# Fitting a nanobody to a DUF1798 family protein

This site posed a mixed chemical problem: its aromatic and aliphatic side chains lay among lysines, arginine and acidic residues. A binder had to cover the greasy surface while leaving the neighbouring charges either paired or exposed to water.

The target was a DUF1798 family protein from Piscibacillus halophilus: MRLTEEIKNRDLEEMHHRYFYERKFDRKNYDDFNLMKQEATPVFEKIEKWEEEANTHVHKLPIFPNQIKNTKDNIEIMILHSYFNDVRKKRFVELYQSVQYNLNLILDQ

The starting binder was a nanobody (VHH): QVKLEESGGGLVQAGGSLRLSCAASGSISSILNTGWFRQAPGKEREFVADIFVVDGGKYYADSVKGRFTIYRDNYKNTVYLQMNSLKPEDTAVYYCNANTKKGGKSYWGQGTQVTVSS

This is the structural model for those sequences.
């Protein structure tokens, strides 16, 4: 699945880099929120397409439908925290590792 | 399309409380966050509070922290703003606002008047 590879190798790595190395956005700052929304919209749309595609093929995958939903939810949480950096490093890394694990299960078919 | 319907505004004495409601309908699965802005006569619209759907994160303007509480009822697709210890400077039209993940669009309600008398 091409979207799974793109999310793992591009989007997830951008989120990781943003969390650790880029400036923290302020959720209450009008300009920060609008910039986040503008940048993240294509990623939110890609994740939705990914979820649809994964659910269509779920009977062939080594994961349950709940894992697809949890992975989508965790990615969306990571998008927000990568901009706003309002979660502890340990928690962000746990989300990153959880998402990586599930995406690798799909890719290693 | 998302449609937002506010309710709960009214007249209250200083120190009193009101609860605003924002019921969402339409393409609600795409909502990223829902919140409240307010606009007093002759002033710019200002942020009050919002809540993010995915992580439940809640954020408040400094002027309302400790007095206002935002929360969401997922079954009713409704966001509430509990406003306590109201002051005359809280007098404004309160607008519900929602932003979507898809298309990055912003939707606004028609507003509900809150008037706090001395």
């Amino acid at each position: 699945m091409r979207l799974t590879e793109e999310i793992k190798n591009r989007d997830l790595e951008e989120m990781h880099h943003r969390y650790f190395y880029e400036r923290k956005f302020d959720r209450k700052n009008y300009d920060d929120f609008n910039l986040m929304k503008q940048e993240a919209t294509p990623v939110f749309e890609k994740i939705e397409k990914w979820e649809e595609e994964a659910n269509t093929h779920v009977h062939k995958l080594p994961i349950f439908p709940n894992q697809i939903k949890n992975t989508k939810d965790n990615i969306e949480i990571m998008i927000l925290h990568s901009y706003f950096n309002d979660v502890r490093k340990k928690r962000f890394v746990e989300l990153y590792q959880s998402v990586q694990y599930n995406l690798n299960l799909i890719l290693d078919q | 399309q998302v449609k937002l319907e506010e309710s709960g505004g009214g007249l209250v004495q200083a120190g009193g409380s009101l609860r605003l409601s924002c019921a969402a309908s339409g393409s609600i699965s795409s909502i990223l966050n829902t919140g409240w802005f307010r606009q007093a006569p002759g002033k710019e619209r200002e942020f009050v509070a919002d809540i993010f759907v995915v992580d439940g994160g809640k954020y408040y303007a400094d002027s309302v922290k400790g007095r206002f509480t935002i929360y969401r009822d997922n079954y009713k697709n409704t966001v509430y703003l509990q406003m306590n210890s109201l002051k005359p400077e809280d007098t404004a039209v309160y607008y519900c606002n929602a932003n979507t993940k898809k298309g990055g669009k912003s939707y606004w309600g028609q507003g509900t008047q809150v008037t706090v008398s001395s």

All structures were predicted, and every outcome came from comparing modelled interfaces rather than from measurement. Each step mutated the incumbent, meaning the best design so far. Numbering runs sequentially along each chain and follows no antibody scheme.

## Step 1: V53→K

V53→K gave what was predicted to be a far worse binder. This CDR2 valine had no steady contact with the target, yet with lysine the complex could not be placed reliably. The contacts did not explain the loss.

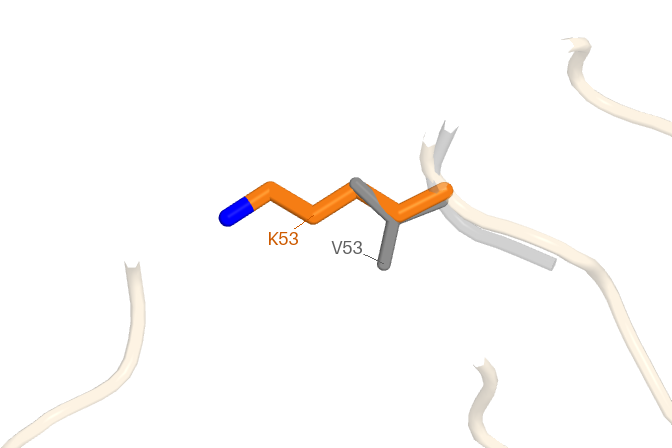
V53→K, with the old side chain gray and the new one orange; target residues, blue in close-ups, are too distant to appear here. Throughout, dashed lines are the polar contacts of just the one model drawn; only those that persist from model to model count as bonds in the text.

## Step 2: F52→D

For F52→D, the computed verdict was strongly destabilizing for binding. The CDR2 phenylalanine had rested against target R27, F33 and L80, whereas the aspartate variant had no dependable binding geometry. A small carboxylate, costly to strip of water, was probably a poor substitute for a ring covering nonpolar surface.

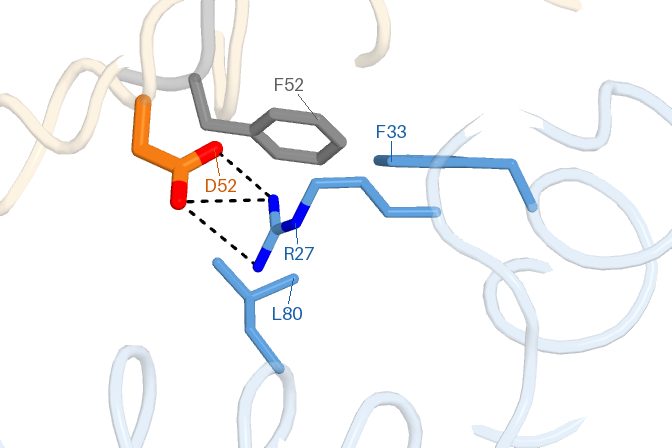
F52→D beside target R27, F33 and L80.

## Step 3: N99→Y

The N99→Y variant was predicted to bind far more weakly than the incumbent. In CDR3, the asparagine had packed against target F33 and K37 and hydrogen-bonded to K37. Tyrosine gave no trustworthy pose, perhaps because the loop, otherwise unchanged, could not accommodate the ring.

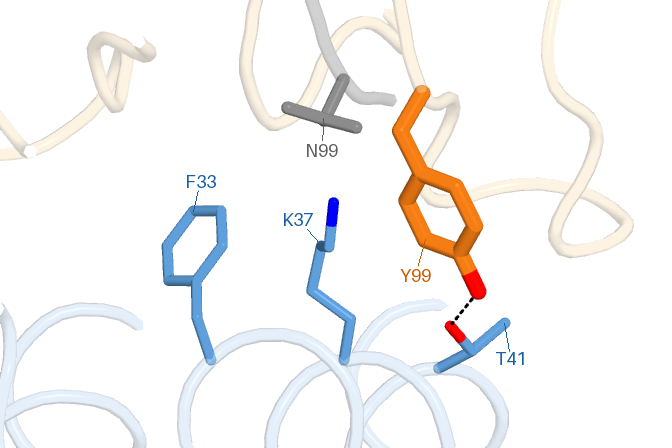
N99→Y with target F33, K37 and T41.

## Step 4: K101→I

K101→I came out as a much worse binder in the prediction. This CDR3 lysine had lain against target F44 and formed a salt bridge with E76, although it also sat near the target's like-charged K72. Isoleucine removed both the attraction and the repulsion, and the model was too uncertain to show what replaced them.

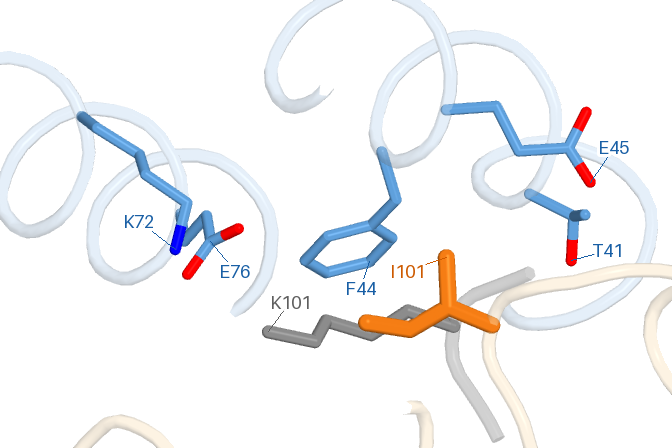
K101→I among target T41, F44, E45, K72 and E76.

## Step 5: N99→Y/K101→I/S106→Q

The combination N99→Y/K101→I/S106→Q was computed to stabilize binding, and it replaced the starting design as the incumbent. Binder Y99 kept the packing against target K37, left F33, and moved its hydrogen bond to T41. Binder I101 packed against target F44, E76 and L80. Also in CDR3, S106 had grazed target K37, while Q106 made no steady contact.

The pose shifted as well. Binder F47 gained packing and D50 a hydrogen bond with target Y30, and binder L32 moved from target F44 to F33. Binder F52 lost target L80, and binder V54 lost target I77.

Two mutations that had each fared very badly alone thus belonged to an improved design. They may have suited the new pose only together, but the part played by Q106 was not isolated, so the credit went to the set.

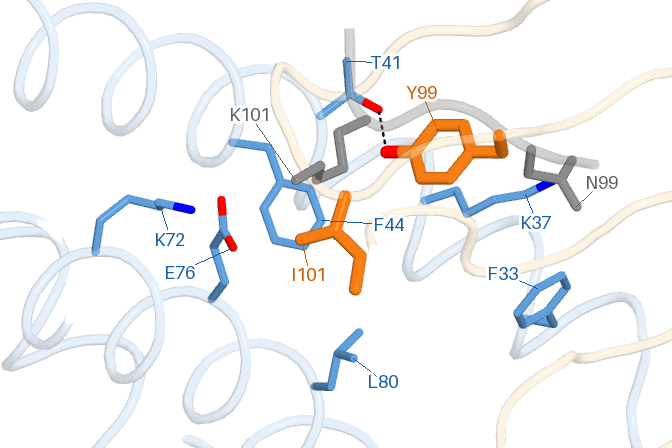
K101→I and N99→Y with target F33, K37, T41, F44, K72, E76 and L80.

## Step 6: G104→Q

The G104→Q variant was modelled as a far weaker binder than the incumbent. The CDR3 glycine had only brushed target T41 and F44, and glutamine left the binding mode unresolved. There was probably little room for a side chain so close to the helix.

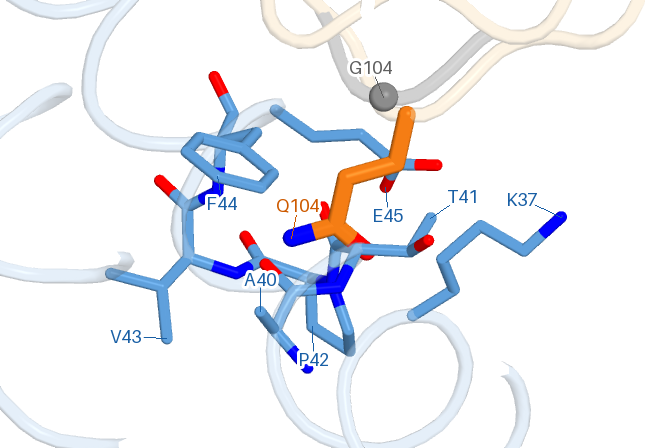
G104→Q laid onto the earlier design's pose, near target K37, T41, F44 and E45.

## Step 7: I101→P

With I101→P, the expected result was a much worse binder. Isoleucine had contacted target F44, E76 and L80, and no reliable pose emerged with proline. Its ring restricts the backbone and removes an amide hydrogen, which may have distorted CDR3.

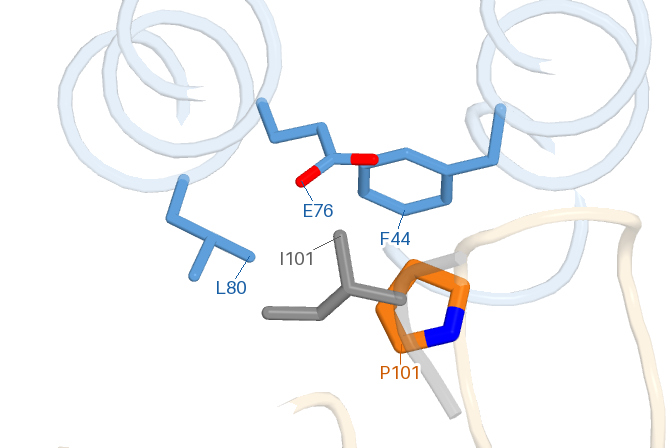
I101→P laid onto the earlier design's pose, beside target F44, E76 and L80.

## Step 8: N33→S/V53→K/D55→L

The predicted verdict on N33→S/V53→K/D55→L was severely destabilizing for binding. In CDR1, serine touched target F33 just as asparagine had. In CDR2, position 53 still had no steady contact, while L55 packed against target R27, which aspartate had only grazed. Binder D50 even gained a salt bridge with target K37. These contacts did not account for the drop, and the set was discarded.

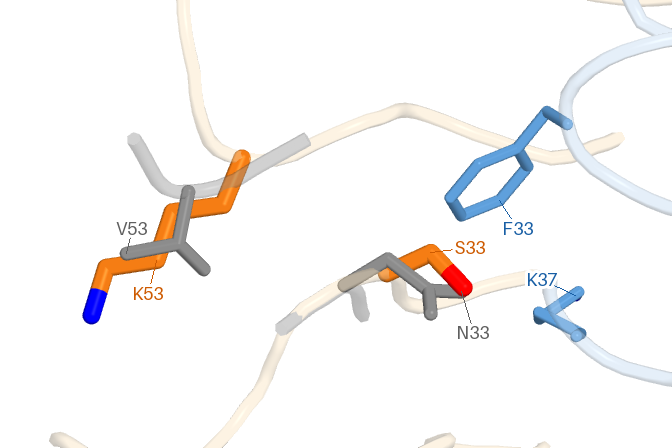
N33→S and V53→K with target F33 and K37.

## Step 9: D55→L

The D55→L variant was predicted to bind more strongly than the incumbent and took its place. A glancing contact with target R27 became packing, and binder F52 traded target R27 for Y30. Arginine has a hydrocarbon stretch beneath its charged tip, which plausibly suited leucine. The result also suggested that the trouble in step 8 came from N33→S, V53→K or both.

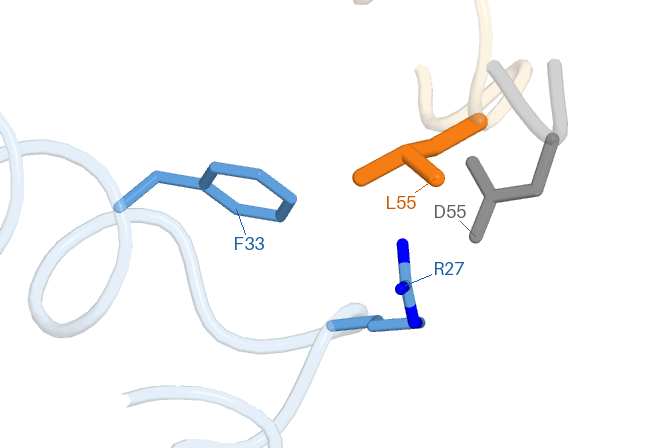
D55→L next to target R27 and F33.

## Step 10: G57→L

G57→L yielded a far worse binder in the model. This CDR2 glycine had no lasting target contact, and the leucine variant could not be positioned with confidence. Contacts offered no explanation, though the loop may have needed a backbone shape that glycine adopts easily.

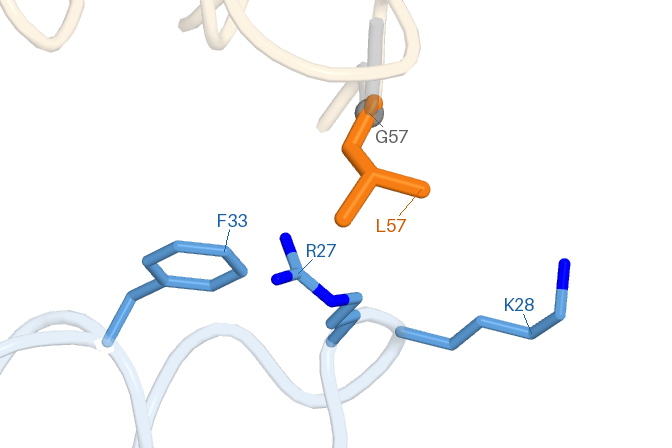
G57→L laid onto the earlier design's pose, near target R27, K28 and F33.

## Step 11: G103→D

G103→D was computed to be highly destabilizing for binding. The CDR3 glycine had skimmed target T41, F44, E45 and E48, and aspartate gave no credible pose. Placing a negative charge near two glutamates was a likely cause, as was losing glycine's flexibility.

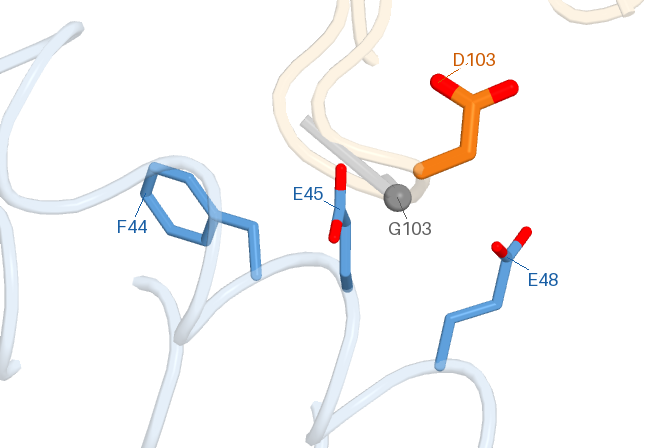
G103→D laid onto the earlier design's pose, beside target F44, E45 and E48.

## Step 12: Y59→F

The Y59→F variant was a stronger predicted binder than the incumbent and was carried forward. The CDR2 tyrosine had hydrogen-bonded to the backbone of target R27 and packed against Y30 and F33. Phenylalanine kept both aromatic partners and added target K28 and N29.

Meanwhile, binder L55 gained a backbone hydrogen bond with target R27 and packing against F84. Removing the hydroxyl may have let the ring settle more broadly, with the new bond compensating for the lost one.

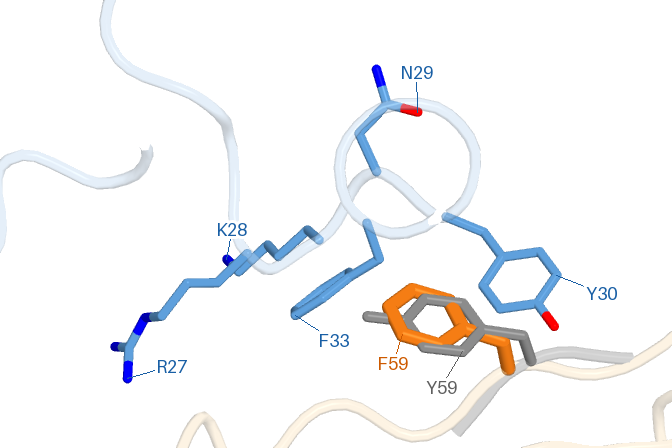
Y59→F with target R27, K28, N29, Y30 and F33.

## Step 13: L32→Y

L32→Y was expected to make a much worse binder. The CDR1 leucine had by then been resting against target K37, and tyrosine left the complex without a convincing arrangement. The larger, stiffer side chain probably did not fit.

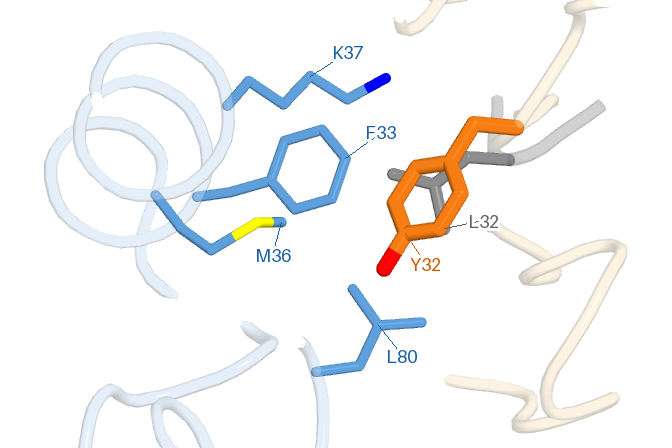
L32→Y among target F33, M36, K37 and L80.

## Step 14: G57→P

For G57→P, the modelled verdict was destabilizing for binding. Proline reached target F33, where glycine had made no steady contact, but binder L55 lost its packing against target F84. As with leucine at position 57, replacing glycine may have disturbed CDR2, here outweighing the added contact.

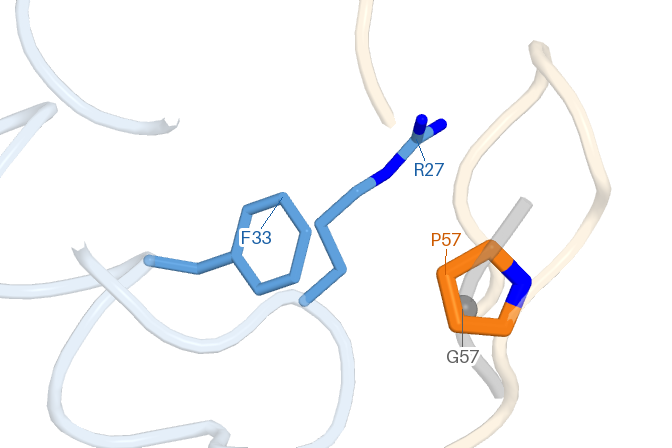
G57→P near target R27 and F33.

## Step 15: I101→V

The I101→V variant was about level with the incumbent in predicted binding, so isoleucine stayed. Both side chains packed against target F44 and E76. Isoleucine's extra carbon apparently added little in this pose.

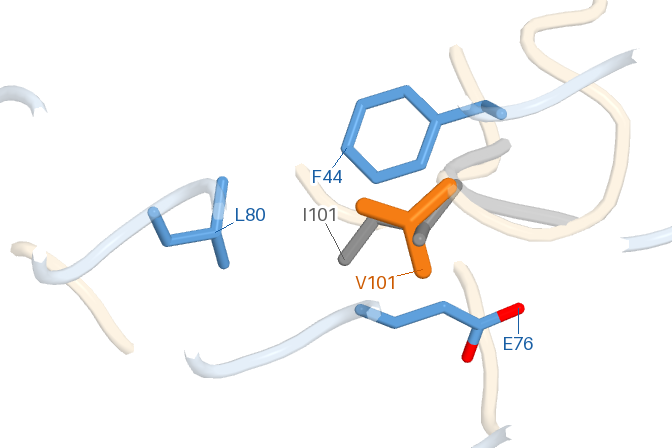
I101→V beside target F44, E76 and L80.

## Step 16: G104→A

G104→A produced a far worse binder by the computed comparison. Glycine had lightly touched target T41, F44 and E45, while alanine packed against T41. Binder F52 and V54 gained packing with target K37 and L80, respectively. Target E48 gained a hydrogen bond to the backbone of binder G103 but lost its salt bridge with binder K105.

That lost bridge may have mattered. Together with the glutamine result, this suggested that even a small side chain at position 104 unsettled the loop.

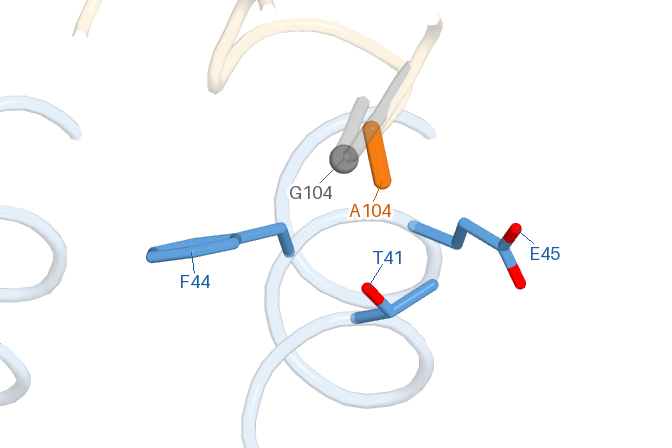
G104→A with target T41, F44 and E45.

## The final design

The best design came from step 12 and carried D55→L/Y59→F/N99→Y/K101→I/S106→Q. It was predicted to bind far better than the start, with a confidently modelled interface.

Its sequence was: QVKLEESGGGLVQAGGSLRLSCAASGSISSILNTGWFRQAPGKEREFVADIFVVLGGKFYADSVKGRFTIYRDNYKNTVYLQMNSLKPEDTAVYYCNAYTIKGGKQYWGQGTQVTVSS

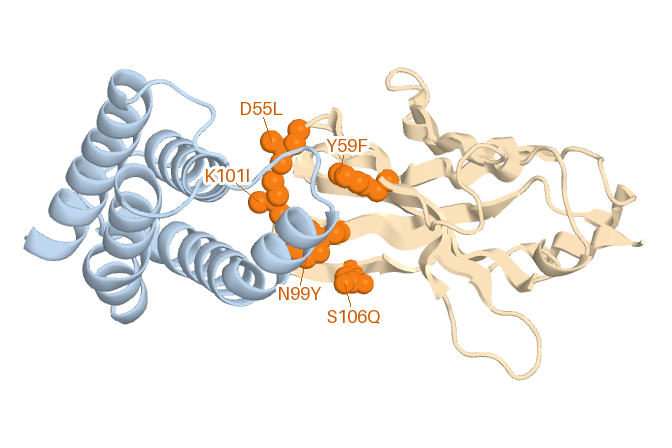
The final complex, with the target pale blue, the binder pale orange and side chains that differ from the start as orange spheres.

## What this target wants from a binder

The predictions favored hydrophobic cover around target Y30 and F33. That meant rings at binder F52 and F59, supported by framework F47 and a hydrogen bond from binder D50 to target Y30. Leucine was preferred to aspartate at binder position 55, where it reached target F33 and F84.

Further along the site, they favored binder Y99 against target K37, T41 and F44, with a branched nonpolar residue, isoleucine or valine, at position 101 against target F44 and E76. Y99 and I101 helped only when introduced together, alongside Q106. Binder L32 also covered target K37, while binder K102 packed against target E48 and binder K105 paired with its charge.

On the binder, the predictions argued against aspartate at 52 or 103, lysine at 53, tyrosine at 32 and proline at 101. They favored keeping glycine at 57, 103 and 104, where every replacement tried did worse even though the glycines made little or no contact with the target.